# Binder design against an HTH marR-type domain-containing protein

Target sequence: MEPFCKIRDFYRAITDFETRFEKRYGLCLNEGMLLCCLRQEPRLSSGDIAKLLGLTHSNTSKVIRSVEKKGLIERILGDDDKRQMYFSLTQEGERCLKELECCDVEIPDVLKKIL

Starting binder: PEDSFSIEQVLMFLIDLLARQGYSRAKAIRKIIAYLEEMDDEEAEKIVKFLRRRLAKVEEEEEEEDD

All structures, gains, losses and neutral effects here are computed, not measured.

## Round 1: L14F, Q21L, R54F

Swapping in L14F, Q21L and R54F flags a large predicted affinity loss. Binder L14, on helix 1, rests against target F17, P108 and L111, while binder Q21 and R54 make no stable contact. Phenylalanine may crowd that hydrophobic patch, but the variant cannot be placed reliably, so this is an inference. The starting design remains the baseline.

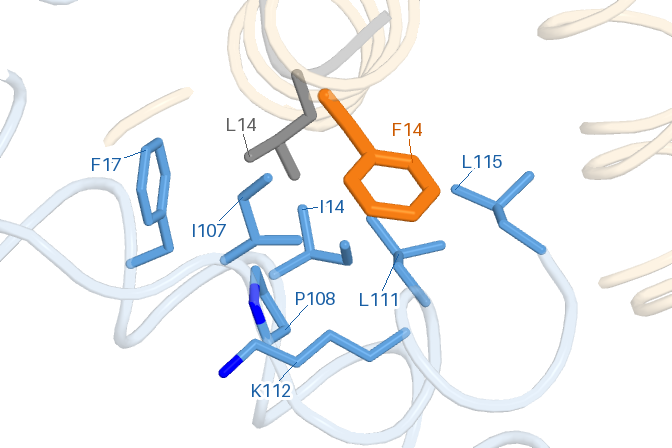
L14F is overlaid on the earlier pose near target F17, P108 and L111, with the old side chain gray, the new orange and the target blue. In every panel, a dashed line is a polar contact in that particular model; the text goes by what most predictions agree on, which may be fewer bonds.

## Round 2: D16I, R25H, A28Y

The binder carrying D16I, R25H and A28Y is predicted to bind far less well than the baseline, which stands. Binder D16 has no steady partner, and on helix 2, R25 and A28 only graze target Q40 and L115, respectively. No dependable pose emerges, and these sparse contacts do not explain the loss.

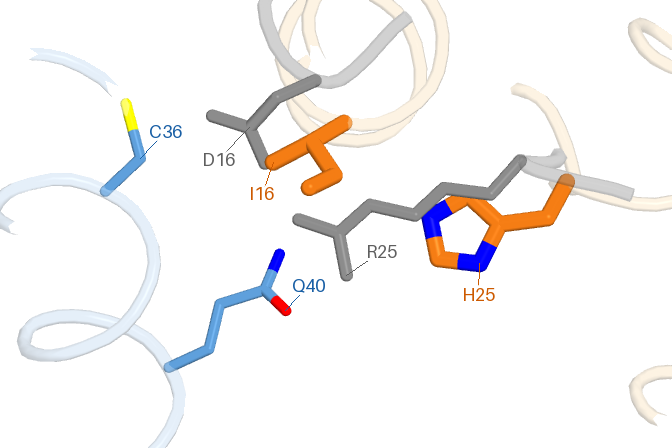
D16I and R25H are shown with target C36 and Q40.

## Round 3: I7L, Y35H, R54K

With I7L, Y35H and R54K, affinity is expected to fall sharply, and the swaps are dropped. Binder I7 lies against target Y11 and I14, and binder Y35, on helix 2, covers target F10, V110 and I114. A smaller, more polar histidine may suit that greasy surface poorly, though the variant's contacts are uncertain.

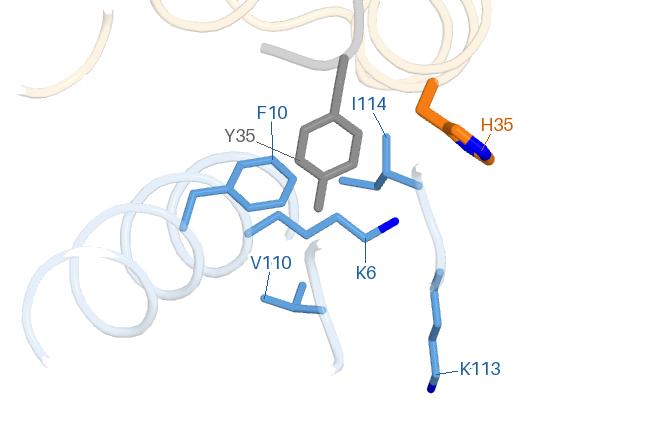
Y35H is shown with target F10, V110 and I114.

## Round 4: I7W, R25T, Y35V

The predicted effect of I7W, R25T and Y35V is strongly detrimental, so the baseline holds. Tryptophan adds bulk beside target Y11 and I14, while valine removes the ring that meets target F10. Either could spoil the fit, but no trustworthy pose settles the matter.

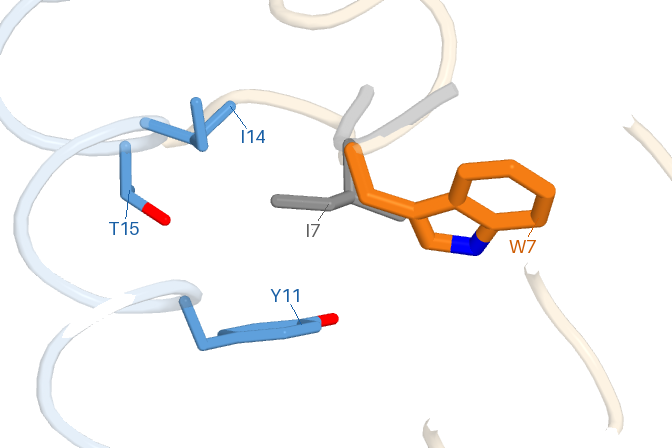
I7W is overlaid on the earlier pose beside target Y11, I14 and T15.

## Round 5: S6N, V10K

S6N and V10K signal a predicted affinity gain. On helix 1, binder S6 merely brushes target E18, whereas N6 hydrogen-bonds to target N30 and the L53 backbone and touches G54 and L55.

Binder K10 keeps valine's contacts with target I14, E18 and L29, adds M33 and forms a salt bridge with E18. Lysine plausibly suits this mixed site because its hydrocarbon stem can pack while its tip pairs with the acid. Both swaps enter the baseline, their separate shares unknown.

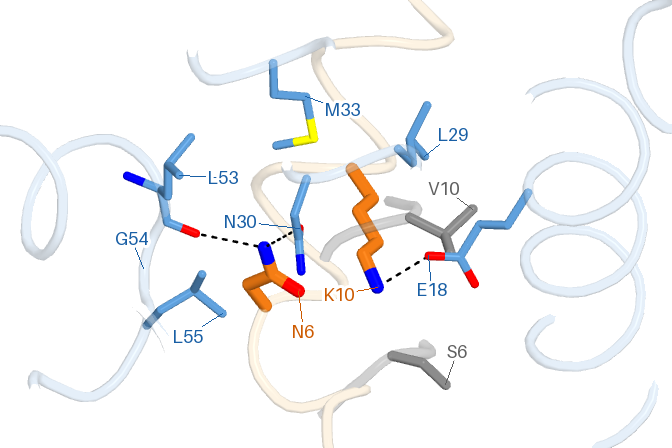
V10K and S6N are shown with target E18, N30, M33 and L53.

## Round 6: N6R, K10A, L14G

Carrying N6R, K10A and L14G, the binder falls far below the baseline in predicted binding and is set aside. Its placement is unresolved, but the swaps remove the amide that bonds to target N30, the charge that pairs with E18 and the side chain that meets F17. Any of these losses could matter.

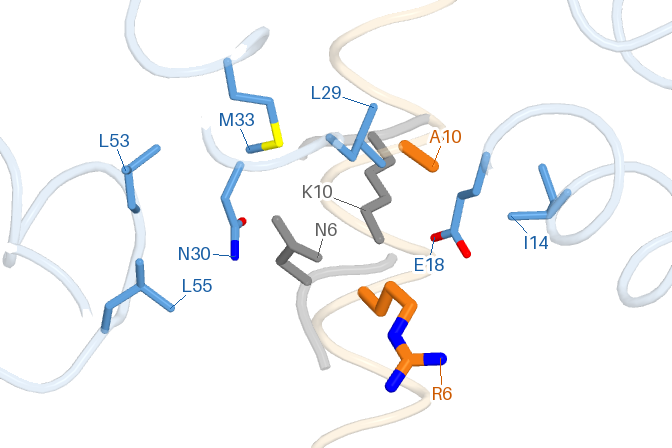
K10A and N6R are shown with target E18, L29, N30 and L53.

## Round 7: E2M, F5P, D16K

Given E2M, F5P and D16K, affinity is expected to increase, and all three are kept. Binder positions 2 and 16 lack steady contacts before and after, and position 5 only skims the target. Elsewhere, binder F13 gains target G32, L17 gains target F21 and Y23 gains target I107, while some other packing is lost. Proline, often comfortable near a helix's start, may adjust how helix 1 sits, but direct contacts do not explain the gain.

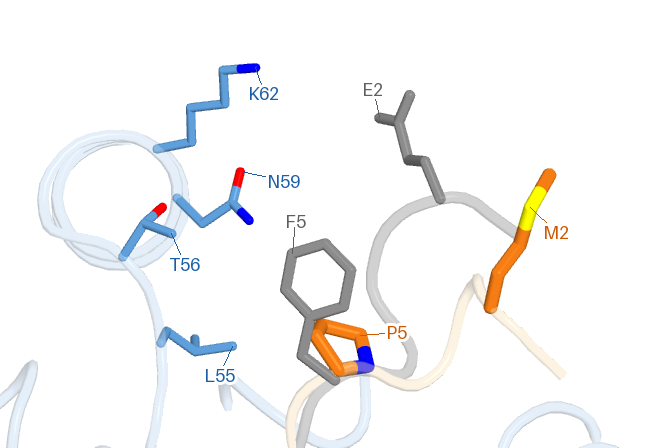
F5P and E2M are shown with target L55, T56 and N59.

## Round 8: I7T, Q9A, K31R

No appreciable effect on affinity is expected from I7T, Q9A and K31R, so the baseline stays. Binder T7 gives up target Y11 and I14, and binder A9 keeps target L53 but not G54. On helix 2, R31 preserves lysine's packing and its hydrogen bond to the target L115 backbone. A new backbone hydrogen bond between binder N6 and target G54 may help offset the losses.

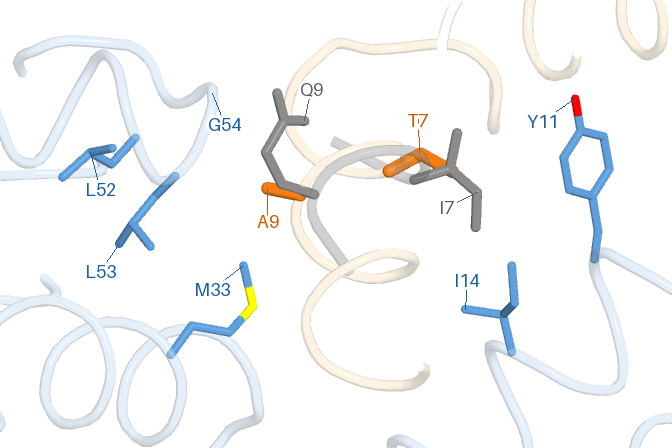
Q9A and I7T are shown with target Y11, I14, L53 and G54.

## Round 9: I7T, L14I, A19G

I7T, L14I and A19G register as a predicted affinity gain and carry forward. Binder L14 by now touches only target F17, whereas isoleucine reaches target I14, F17 and L29. Its branching near the backbone may fit this hydrophobic patch better, although the swap is not tested alone. Binder T7 retains target Y11, binder G19 has no stable partner, and the backbone bond from binder N6 to target G54 appears again.

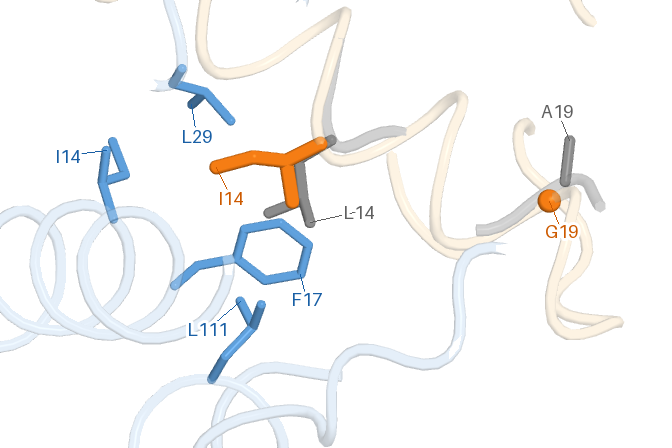
L14I and A19G are shown with target I14, F17 and L29.

## Round 10: M39I

The computed effect of M39I on affinity is beneficial, and it joins the baseline. In the binder loop after helix 2, isoleucine keeps methionine's contacts with target K6 and I7 and adds P3. This lone swap earns the credit, perhaps because a compact, less flexible side chain settles well against that target helix.

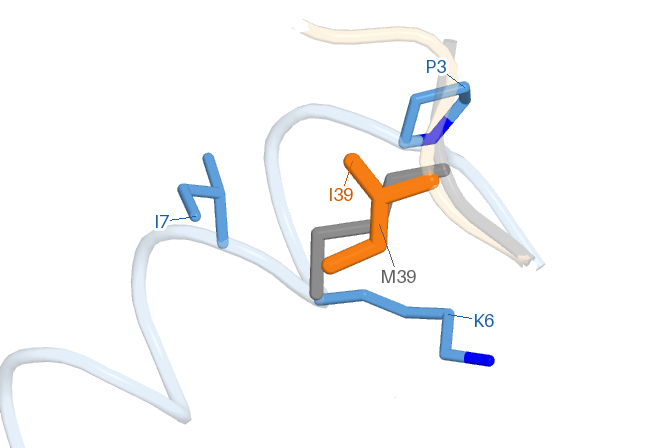
M39I is shown with target P3, K6 and I7.

## Round 11: P5Q, K10F, E43V

The variant with P5Q, K10F and E43V is predicted to trail the baseline by a wide margin and is discarded. Binder P5 sits against target G54, and binder E43, on helix 3, hardly reaches target Y11. Phenylalanine cannot replace the salt bridge from binder K10 to target E18. That echoes round 6, but neither round isolates position 10 or yields a reliable pose.

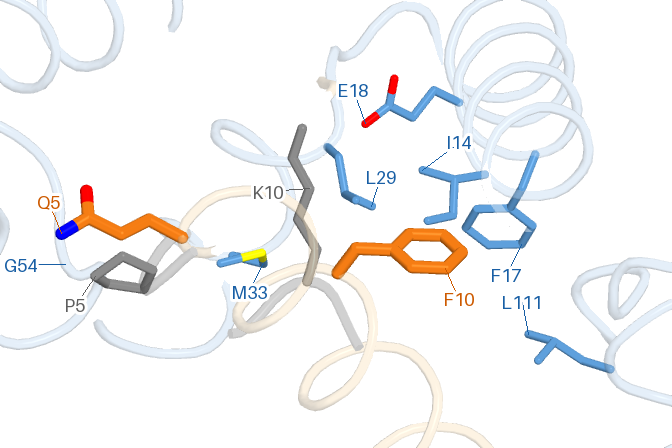
K10F and P5Q are shown with target E18, L29, M33 and G54.

## Round 12: D3A, F13W, I14V

With D3A, F13W and I14V, affinity is expected to decrease, and the baseline is unchanged. Binder W13 meets the same target residues as phenylalanine: F21, L29, G32, M33 and C36. Binder V14, a carbon smaller than isoleucine, keeps target F17 but loses I14 and L29. That thinner packing may outweigh new hydrogen bonds from the backbone of binder M2 and A3 to target Y11.

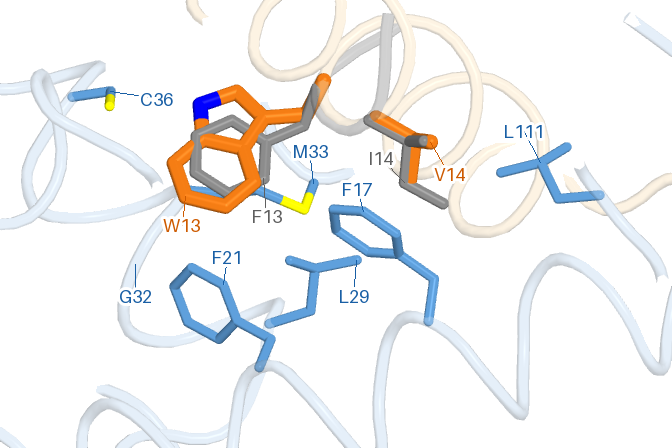
F13W and I14V are shown with target F17, F21, L29 and M33.

## Round 13: R20N, A44M, D66A

R20N, A44M and D66A flag a predicted affinity gain and become part of the baseline. On helix 3, binder A44 scarcely reaches target I7, but the longer methionine spreads over target I7, F10 and Y11. Binder N20 turns arginine's glancing contact with target E101 into a hydrogen bond to its backbone. Either could help, while binder position 66 still has no steady contact.

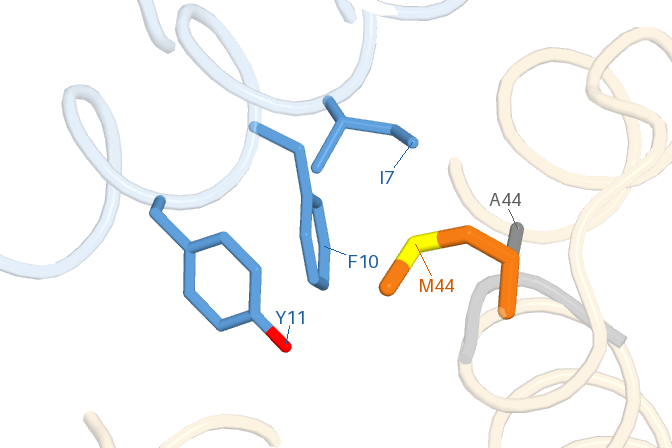
A44M is shown with target I7, F10 and Y11.

## Round 14: Y23L

The binder carrying Y23L roughly matches the baseline in predicted binding, so tyrosine stays. This loop residue leans on target I107, which leucine only brushes. That contact seems to contribute little.

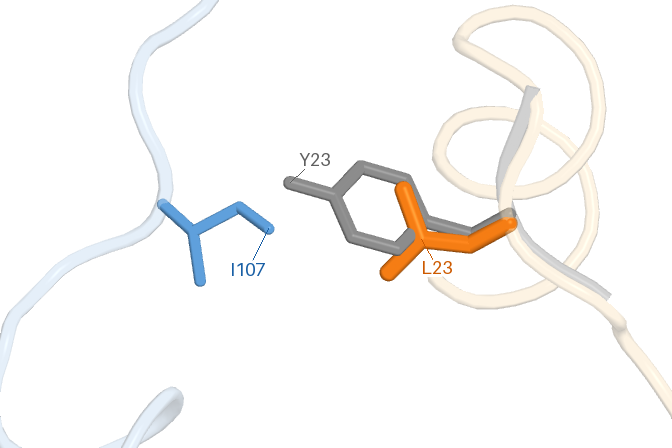
Y23L is shown with target I107.

## Round 15: F13M, Y23F

After F13M and Y23F, affinity is expected to stay about level, and neither is adopted. Binder M13 holds target L29, M33 and C36 but loses F21 and G32, suggesting that a flexible hydrophobic chain can stand in for the ring. Binder F23 still meets target I107 without the hydroxyl.

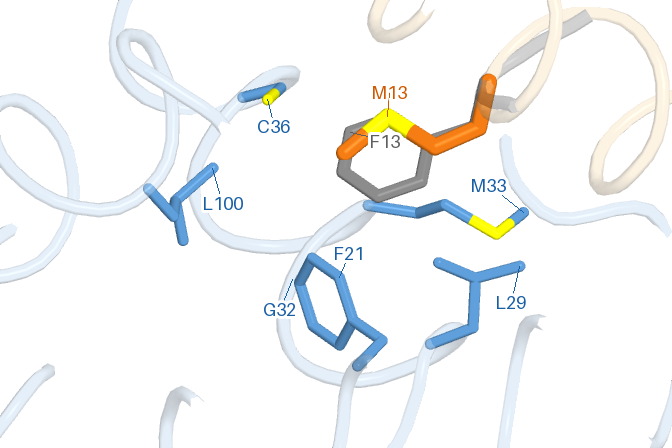
F13M is shown with target F21, L29, M33 and C36.

## Round 16: Q9A

The expected effect of Q9A on affinity is essentially none, so glutamine remains. At this helix 1 position, both side chains touch target L53, which suggests that the amide is dispensable.

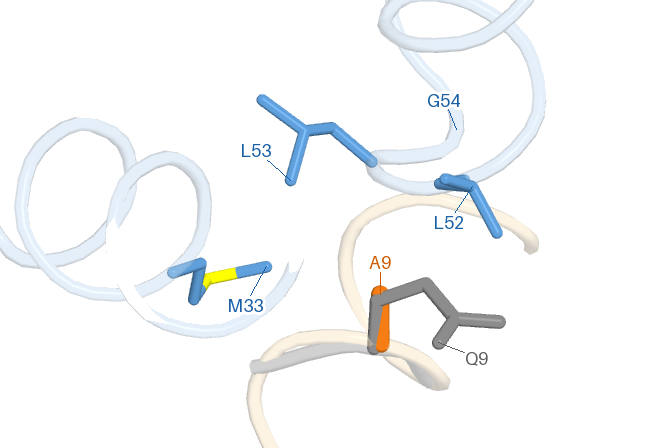
Q9A is shown with target L52, L53 and G54.

## The resulting design

The best design comes from round 13 and is predicted to bind far better than the start. It carries E2M, F5P, S6N, I7T, V10K, L14I, D16K, A19G, R20N, M39I, A44M and D66A.

Final binder: PMDSPNTEQKLMFIIKLLGNQGYSRAKAIRKIIAYLEEIDDEEMEKIVKFLRRRLAKVEEEEEEEAD

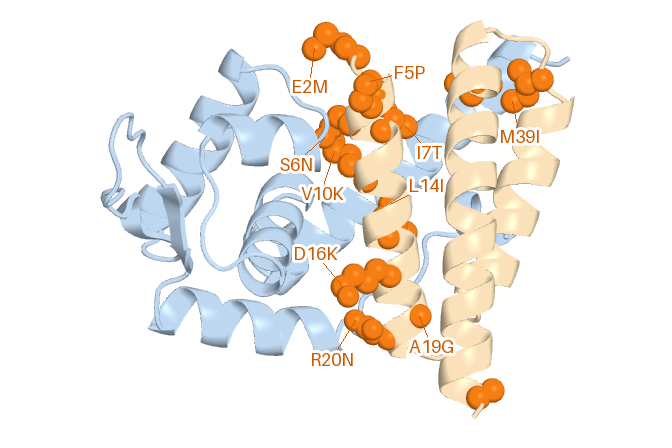
The final complex has the target in pale blue and the binder in pale orange, with side chains changed from the start as orange spheres.

## What this target wants

The predictions favor a hydrophobic face on binder helix 1, where L11, F13, I14 and L17 cover target F10, I14, F17, F21, L29 and M33. Isoleucine appears to suit position 14, and position 13 takes phenylalanine or methionine. Beside that face, they favor matched polar groups: binder N6 for target N30 and the L53 backbone, K10 for target E18, and possibly N20 for the target E101 backbone.

Around target K6, I7, F10 and Y11, the models favor substantial packing groups in binder Y35, I39 and M44, though only I39 is tested alone. Binder positions 9 and 23 tolerate the swaps tried.

The predictions argue against replacing binder N6, K10 or Y35, and against glycine, valine or phenylalanine at position 14. Each warning rests on combined swaps, so the blame on any single residue remains tentative.